Mutating an antibody against a DUF7689 domain-containing protein

The surface this antibody Fv covers on its target, a DUF7689 domain-containing protein, is made mostly of loops and mixes aromatic with acidic side chains. All structures and outcomes here are computed from models of the interface, not measured.

Target: MVGQVPVGIDWDSPETPEQRIDRIFCGRPVQITSDEDWQYNCVAWAAGHKDKFWTHETGYGTYTYWPPGIPRGNSLAHLVAVFEWLGFVACGDETVEPEVDKIALFEQDGEWAHACKQCDDGRWWSKMDFFEDVKHTIDDVVAVYGSNPVFMKRPRA

Starting antibody: VH: EVQLVESGGGLVQPGGSLRLSCAASGFTFKVYTIHWVRQAPGKGLEWVASIILRWGVTSYADSVKGRFTISADTSKNTAYLQMNSLRAEDTAVYYCARAKPSSTRLGRPMDYWGQGTLVTVSS VL: DIQMTQSPSSLSASVGDRVTITCRASQSISRYLAWYQQKPGKAPKLLIYSASKLQSGVPSRFSGSRSGTDFTLTISSLQPEDFATYYCQQYEEYPYTFGQGTKVEIK

Predicted complex (target, then binder):
């Protein structure tokens, strides 16, 4: 396997949303659950927000967010610290727990690559770049982003 | 087919103004970042300005700050560089280039470049 | 501002040679370094991004590597179409900055 999974969808392609998602997930069935939205990314989505791009990068004004006091960086540990600030703690698996929010964080090439959140039925929601939210299994994103996610949980508010 | 076509270059006197256009086609313009990069005759590449199209956020090199304005009309798939108070050292080929959006990082490489338009500032 | 120091400024090589070009950043830019190829009278073309990732359609004889703030572009076996000027560029932060270029010429 080449050491890169495309972070984004090929914006140059005349692909329909369905064709693009099919290509990324290698024909695995996933459900598209939203329209495109360019205001937020996968980290913001997993954090429960749709109003900003969550990134450690600076110089982008009010369009971006990074929690105050959390060290800025691109490693998975930096992203874990963001979710710890939100009240999440690491957990060992994706088991659905009543009244518990779970997220999964992925790393590629030494940097965080994706974040997604668990649904009540044990499936997962991902924000796919600036395109659609999709509902899928954890195995679907493991196939795309790697087999060693960090799971985290917190009590549902 | 992805295309970026620059226009509006030409000969202008010092202190003059010129507006460059970058007409885009073959991709979803409004989600990209557009850069202007210039190259003086026989010299290397110099980044000039950028606009993140979906937010209208702009950045400028110190050498052009206050004199140049990058803008865009997403309904026309066109970016612009308004150049005012031109100086001899602004003489260059001006390229527009694009950078793909990403959900993990805003700073991205310039994956497609137009062919450039020549601006000559001479008295 | 992040300065990119590229070397050598020019080199002469024969078809089939292994060519190495280096670029050093004045501060950490993580892996956010691109390499571009420019032929006379033409626009630059992206070859390598994220220090080591090959852009689609670029021949596999091109490769990039990183050690700290030192970056290397390697052409494993130079071809006639590879005679060009090569630029590194950091995109970690604005202002984006380029190296001064390396001209690769026929020996």
């Amino acid at each position: 396997m080449v050491g890169q999974v495309p972070v984004g969808i090929d914006w140059d392609s005349p692909e329909t949303p369905e064709q693009r998602i099919d290509r990324i997930f290698c024909g695995r069935p996933v459900q598209i659950t939203s329209d495109e939205d360019w205001q937020y990314n996968c980290v913001a989505w997993a954090a429960g927000h749709k109003d900003k791009f969550w990134t450690h990068e600076t110089g982008y004004g009010t369009y971006t967010y990074w929690p105050p006091g959390i060290p800025r960086g691109n490693s998975l540990a930096h992203l874990v610290a963001v979710f710890e600030w939100l009240g999440f703690v690491a957990c060992g698996d994706e088991t659905v727990e009543p009244e518990v929010d779970k997220i999964a964080l992925f790393e590629q090439d030494g940097e965080w690559a994706h974040a997604c959140k668990q649904c009540d039925d044990g499936r997962w929601w991902s924000k796919m770049d600036f395109f659609e939210d999709v509902k899928h299994t954890i195995d679907d994103v493991v196939a795309v982003y790697g087999s060693n996610p960090v799971f985290m949980k917190r009590p549902r508010a | 087919e992805v295309q970026l076509v620059e226009s509006g270059g030409g000969l202008v006197q010092p202190g003059g103004s010129l507006r460059l256009s970058c007409a885009a086609s073959g991709f979803t313009f409004k989600v990209y970042t557009i850069h202007w990069v210039r190259q003086a005759p026989g010299k290397g590449l110099e980044w000039v300005a950028s606009i993140i199209l979906r937010w209208g956020v702009t950045s400028y090199a110190d050498s052009v700050k206050g004199r140049f304005t990058i803008s865009a009309d997403t309904s026309k798939n066109t970016a612009y560089l308004q150049m005012n108070s031109l100086r001899a050292e602004d003489t260059a080929v001006y390229y527009c280039a694009r950078a793909k959006p990403s959900s993990t990082r805003l700073g991205r490489p310039m994956d497609y470049w137009g062919q450039g338009t020549l601006v000559t500032v001479s008295s | 501002d992040i300065q990119m120091t590229q070397s050598p400024s020019s080199l002469s090589a024969s078809v089939g040679d292994r060519v190495t070009i280096t670029c050093r950043a004045s501060q950490s830019i993580s892996r956010y370094l691109a390499w571009y190829q420019q032929k006379p009278g033409k626009a630059p073309k992206l070859l390598i991004y994220s220090a080591s990732k090959l852009q689609s359609g670029v021949p596999s004889r091109f490769s990039g590597s990183r050690s700290g703030t030192d970056f290397t572009l390697t052409i494993s076996s130079l071809q006639p179409e590879d005679f060009a000027t090569y630029y590194c560029q950091q995109y970690e932060e604005y202002p984006y900055t380029f190296g001064q270029g390396t001209k690769v010429e026929i020996k």

The prefixes H: and L: mark the antibody's heavy and light chains, each numbered sequentially, and unprefixed residues belong to the target. Each mutant is made from, and compared with, the best design so far, called the incumbent.

1. Problem: What does L:R31->K do in CDR-L1? Solution: The mutant ranks level with the incumbent and is not kept. Arginine forms salt bridges with D109 and E111. Lysine keeps the bridge to E111 and hydrogen-bonds to the D109 backbone, so either positive side chain seems to suit this acidic patch.

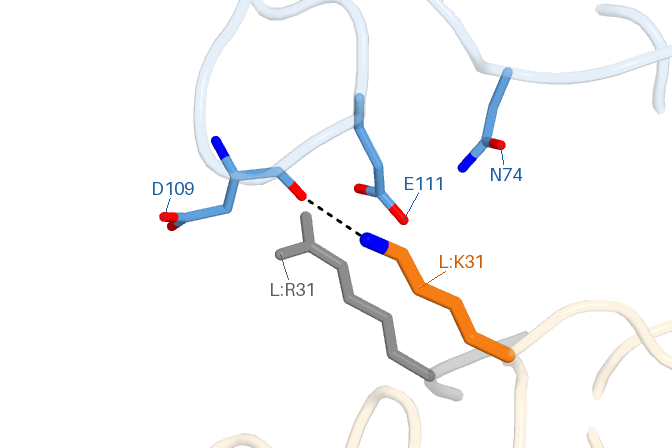
L:R31->K beside D109 and E111, with the old side chain gray, the new one orange and target residues blue. In every panel, a dashed line is a polar contact in that particular model; the text follows the consensus of the predictions, so the two can differ.

2. Problem: How does H:T28->Y/H:S103->A, in CDR-H1 and CDR-H3, fare? Solution: The ranking hardly moves, and the incumbent stays. Threonine only grazes W11, while tyrosine rests against P14. Alanine loses serine's hydrogen bonds to D129 but still touches it and keeps the backbone bond to N41, suggesting that the hydroxyl is dispensable.

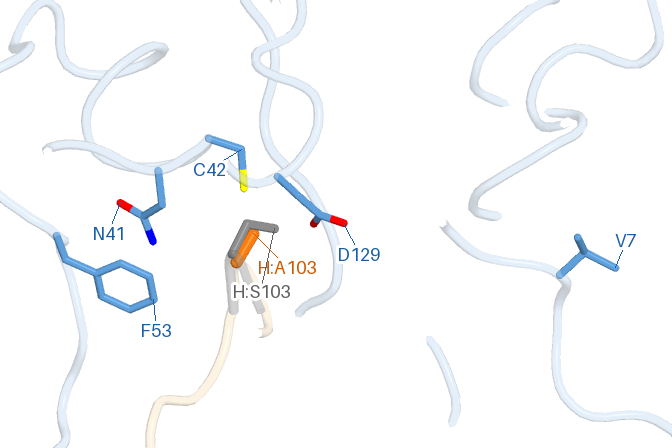
H:S103->A with N41, C42 and D129.

3. Problem: What follows from H:L106->Y in CDR-H3? Solution: This mutant ranks far lower and is dropped. Leucine lies against F53 and Y60 while its backbone hydrogen-bonds to E57. The mutant cannot be placed reliably on the target, so its contacts are unknown; the larger, more polar ring may not fit leucine's space.

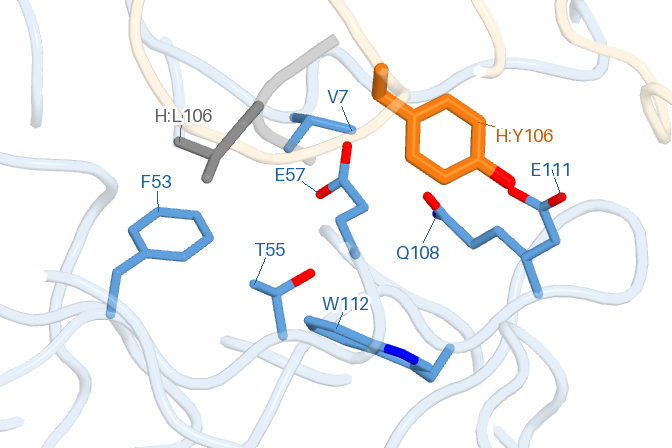
H:L106->Y laid onto the earlier design's pose, near F53, E57 and W112.

4. Problem: And H:G107->Y, one position along? Solution: It ties with the incumbent, which remains. Glycine's backbone bond to E57 gives way to ring contacts with E57 and Y60 and a hydrogen bond to the T58 backbone. Elsewhere, H:W55 gains a bond to W38 but loses its bond to Y63 and its contact with T64. Gains and losses may cancel.

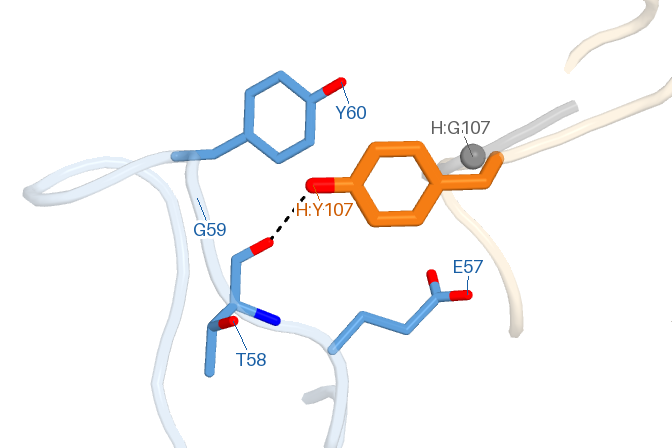
H:G107->Y alongside E57, T58 and Y60.

5. Problem: What comes of H:Y32->R/H:V57->N, in CDR-H1 and CDR-H2? Solution: Predicted binding is essentially unchanged, and neither mutation is kept. Arginine trades tyrosine's contact with W11 and hydrogen bond to D12 for a salt bridge with D12. Asparagine meets Y63 as valine does. Losses elsewhere, including H:P101 against F130, may offset the new bridge.

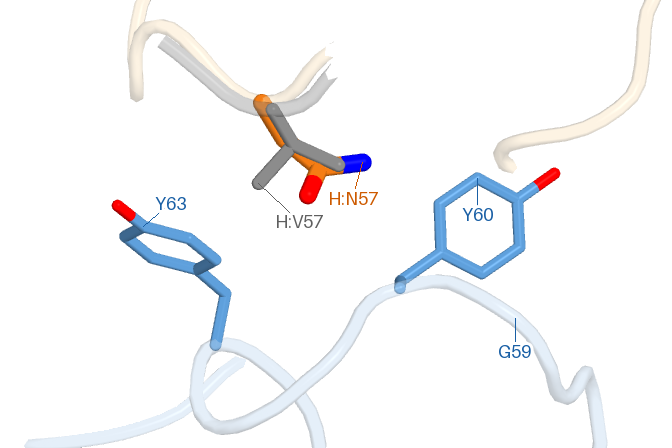
H:V57->N near Y60 and Y63.

6. Problem: How does H:V31->R in CDR-H1 compare? Solution: It ranks better and becomes the incumbent. Valine touches W11 and W38. Arginine keeps those contacts, reaches F131, hydrogen-bonds to the W11 backbone and forms a salt bridge with E36. Its long stem probably suits the aromatic rings while its charged tip pairs with the acid, despite some lost packing elsewhere on W11 and F130.

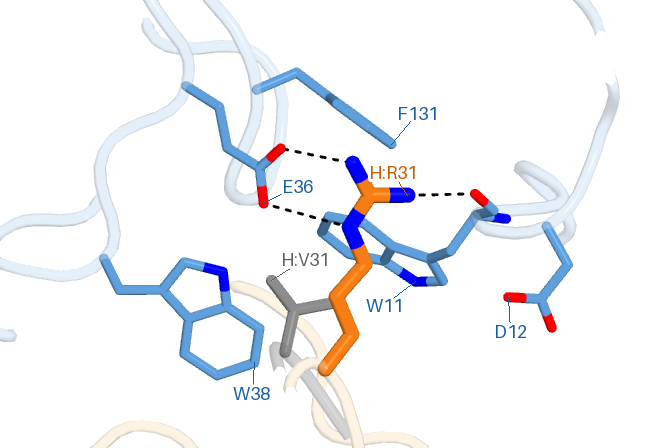
H:V31->R among W11, E36, W38 and F131.

7. Problem: What happens with H:S103->G/L:Y32->K, in CDR-H3 and CDR-L1? Solution: The mutant is expected to be a stronger binder, and both mutations carry forward. Glycine retains the backbone bonds to N41 and D129 without a side chain. Lysine keeps tyrosine's hydrogen bond to N74 and turns the one to E111 into a salt bridge, which L:R31 loses. H:R105 gives up its bridge to E57 but gains contacts with H56, N74 and the W112 backbone. A better-seated loop, the new charge or both could be responsible.

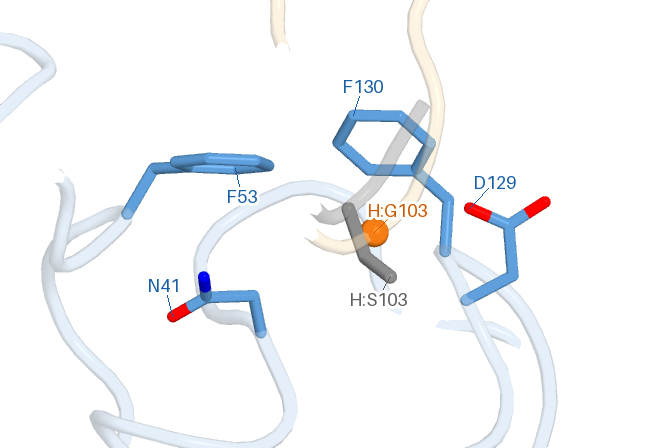
H:S103->G next to N41 and D129.

8. Problem: Where does H:S102->G/H:G103->Y, within CDR-H3, rank? Solution: Far worse, so the incumbent stands. Heavy position 102 only brushes the target before and after. Tyrosine presses on D129, the backbone bonds to N41 and D129 vanish, and the antibody shifts, with L:K32 pairing with E57 instead of E111. Crowding by the ring is a plausible cause, though the new glycine may also loosen the loop.

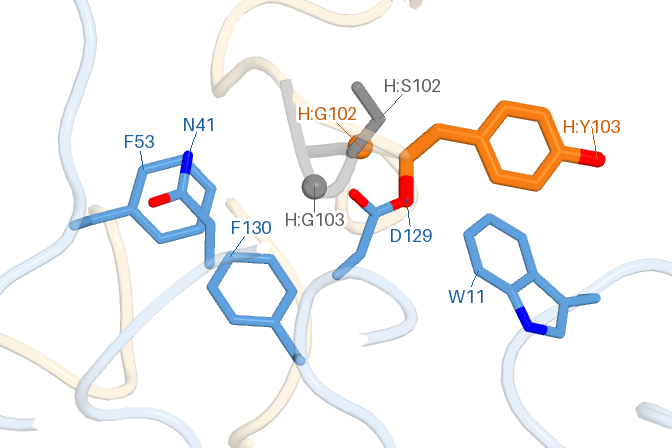
H:S102->G/H:G103->Y with N41, D129 and F130.

9. Problem: What is the effect of H:S102->D/L:Y94->D, in CDR-H3 and CDR-L3? Solution: A much weaker binder is predicted, and the mutant is discarded. The heavy-chain aspartate replaces a lightly touching serine and puts negative charge near D129. The light-chain aspartate loses tyrosine's contact with Y60 and finds no lasting partner. Repulsion and lost packing may both contribute.

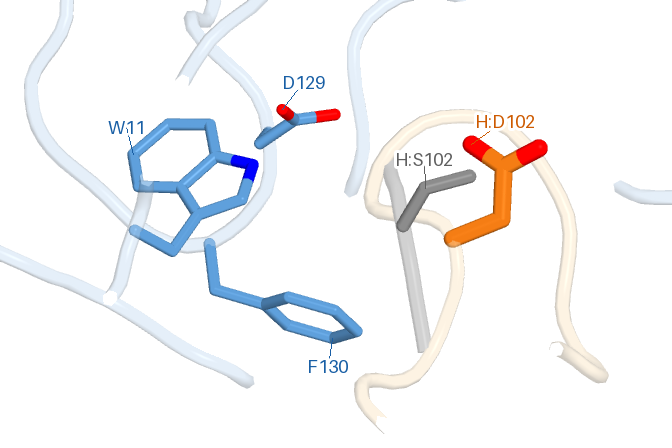
H:S102->D near D129 and F130.

10. Problem: How does H:I52->F/H:G107->N/L:R31->K, spanning CDR-H2, CDR-H3 and CDR-L1, fare? Solution: It ranks higher and takes over as incumbent. Phenylalanine keeps isoleucine's contact with Y60 and also reaches W38. Asparagine preserves the backbone bond to E57, lies against that residue and hydrogen-bonds to Y60. Lysine exchanges contact with D109 and E111 for a bond to the D109 backbone. Since that mutation alone is neutral in mutant 1, the heavy-chain pair seems the likelier source of the gain, though neither is tested separately.

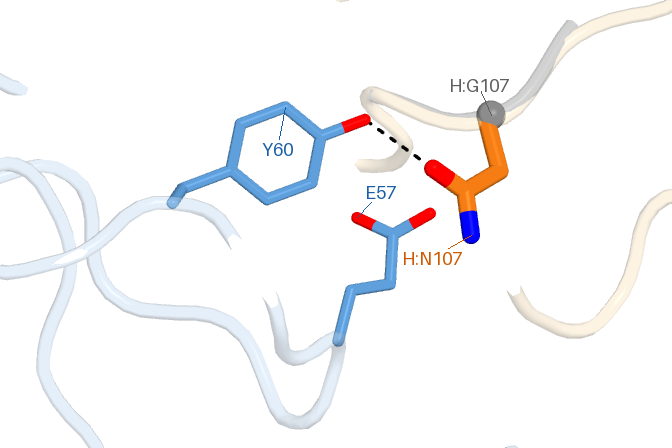
H:G107->N with E57 and Y60.

11. Problem: What does H:T28->I/H:R54->P/H:D111->A do across the heavy-chain CDRs? Solution: It ranks about equal and is not adopted. Threonine's hydrogen bond to D10 is replaced by isoleucine's backbone bond to D12. Proline stays against W38 but lacks arginine's salt bridge with E36, and heavy position 111 has no stable contact either way. The bridge may be expendable because H:R31 also pairs with E36.

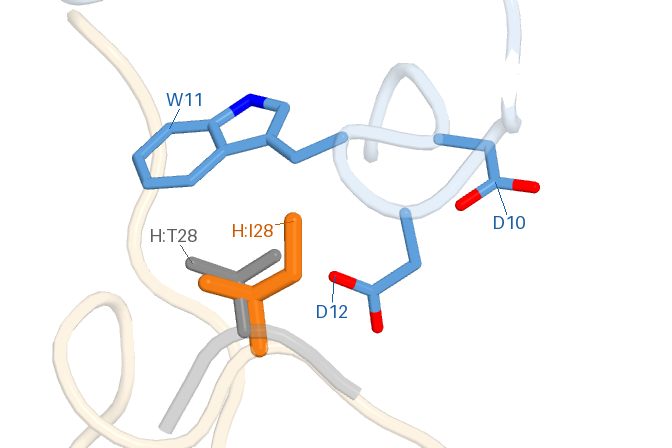
H:T28->I beside D10, W11 and D12.

12. Problem: What about H:G26->F/H:G103->K/H:N107->S, in CDR-H1 and CDR-H3? Solution: The mutant ranks far lower and is set aside. Phenylalanine newly reaches W11. Lysine keeps the backbone bonds to N41 and D129 and adds contacts with C42, H114 and Y145, while serine still bonds to E57 and Y60. These contacts do not explain the drop. Burying lysine's charge could be costly, but that mutation is not isolated.

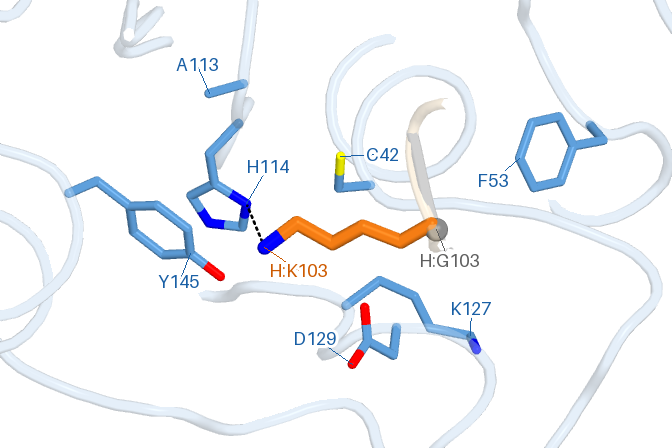
H:G103->K among C42, H114, D129 and Y145.

13. Problem: How does H:Y32->H in CDR-H1 compare? Solution: Expected binding is similar, so tyrosine stays. Histidine rests against D12 where tyrosine hydrogen-bonds to it. Together with mutant 5, this suggests that the position can meet D12 in several ways.

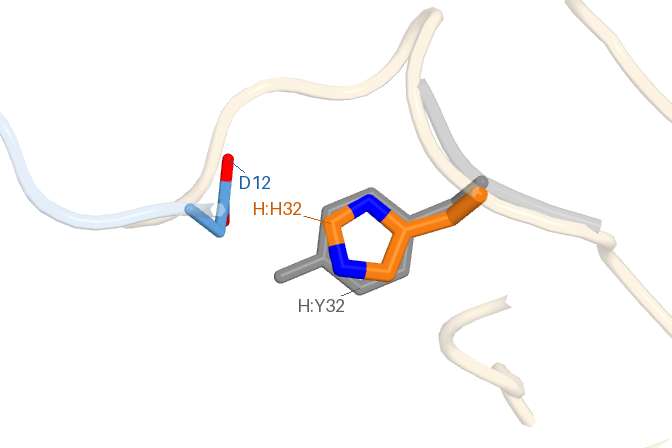
H:Y32->H next to D12.

14. Problem: What results from H:T28->I/H:R108->T, in CDR-H1 and CDR-H3? Solution: The rank is much the same, and the incumbent holds. Isoleucine loses the hydrogen bond to D10 and only skims D10 and D12. Neither arginine nor threonine at heavy position 108 engages the target consistently, so little seems to be at stake.

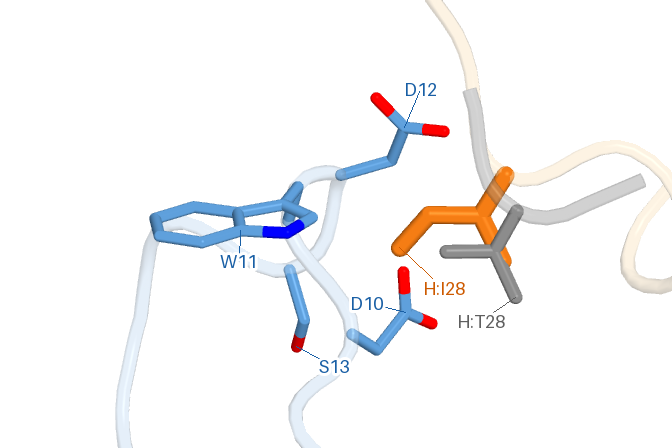
H:T28->I with D10, W11 and D12.

15. Problem: What does H:T28->I do by itself? Solution: It ranks on a par with the incumbent and is not retained. The bond to D10 goes with threonine's hydroxyl, and a backbone bond to D12 appears. With tyrosine also tolerated in mutant 2, this side chain appears to matter little.

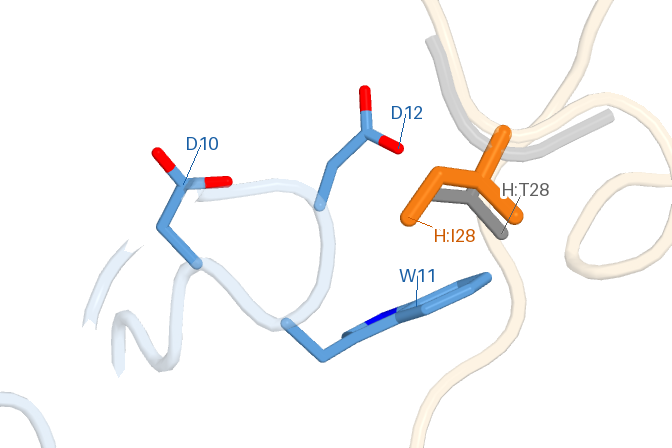
H:T28->I near D10, W11 and D12.

16. Problem: Where does H:G26->M in CDR-H1 rank? Solution: About level, leaving the incumbent in place. Neither glycine nor methionine makes a persistent contact with the target, so the added hydrophobic side chain probably goes unused.

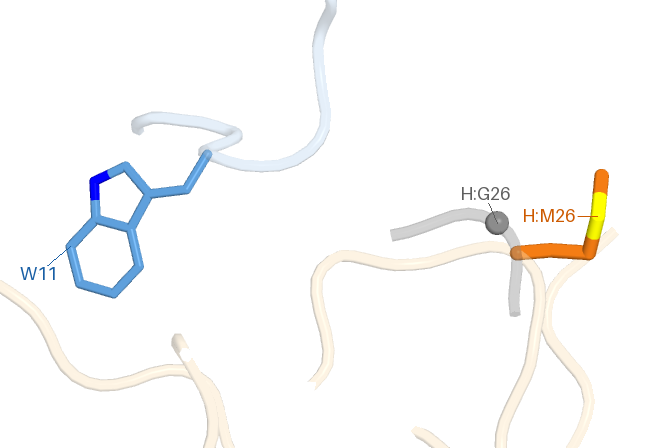
H:G26->M with W11.

The best design overall is mutant 10, which ranks far better than the starting antibody and has a confidently predicted interface. It carries H:V31->R/H:I52->F/H:S103->G/H:G107->N/L:R31->K/L:Y32->K.

Final antibody: VH: EVQLVESGGGLVQPGGSLRLSCAASGFTFKRYTIHWVRQAPGKGLEWVASIFLRWGVTSYADSVKGRFTISADTSKNTAYLQMNSLRAEDTAVYYCARAKPSGTRLNRPMDYWGQGTLVTVSS VL: DIQMTQSPSSLSASVGDRVTITCRASQSISKKLAWYQQKPGKAPKLLIYSASKLQSGVPSRFSGSRSGTDFTLTISSLQPEDFATYYCQQYEEYPYTFGQGTKVEIK

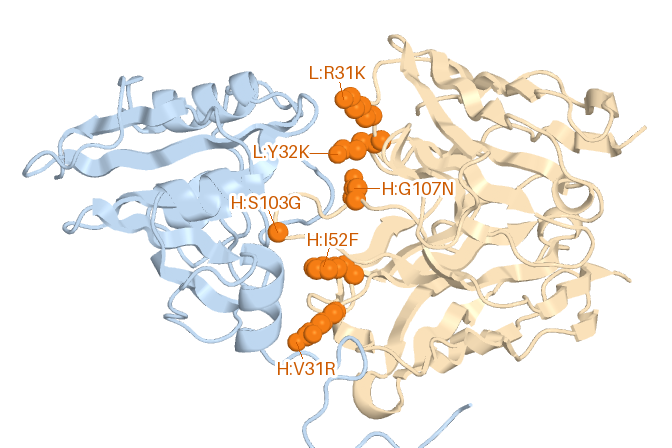
The whole final complex, with the target pale blue, the antibody pale orange and side chains that differ from the start as orange spheres.

The predictions favor a closely fitted CDR-H3. That means a small residue at H:103 with its backbone bonded to N41 and D129, H:T104 and H:R105 against W112, and leucine at H:106 against F53 and Y60. H:107 has more room, and asparagine there engages both E57 and Y60.

Around that loop, they favor rings against the target's aromatic residues and positive charge near its acids. H:F52 spans W38 and Y60, while H:W55 covers F53, Y60 and Y63. H:R31, the only improvement traced to a single mutation, combines contact with W38 and F131 with salt bridges to D10 and E36. Lysines at L:31, L:32 and L:53 face the patch formed by D109 and E111. The mutations tried at H:28, H:32, H:108 and H:111 offer little.

The predictions disfavor tyrosine at H:106. On the less certain evidence of combined mutations, they also argue against a bulky residue at H:103, an acid at H:102 beside D129, and aspartate in place of L:Y94.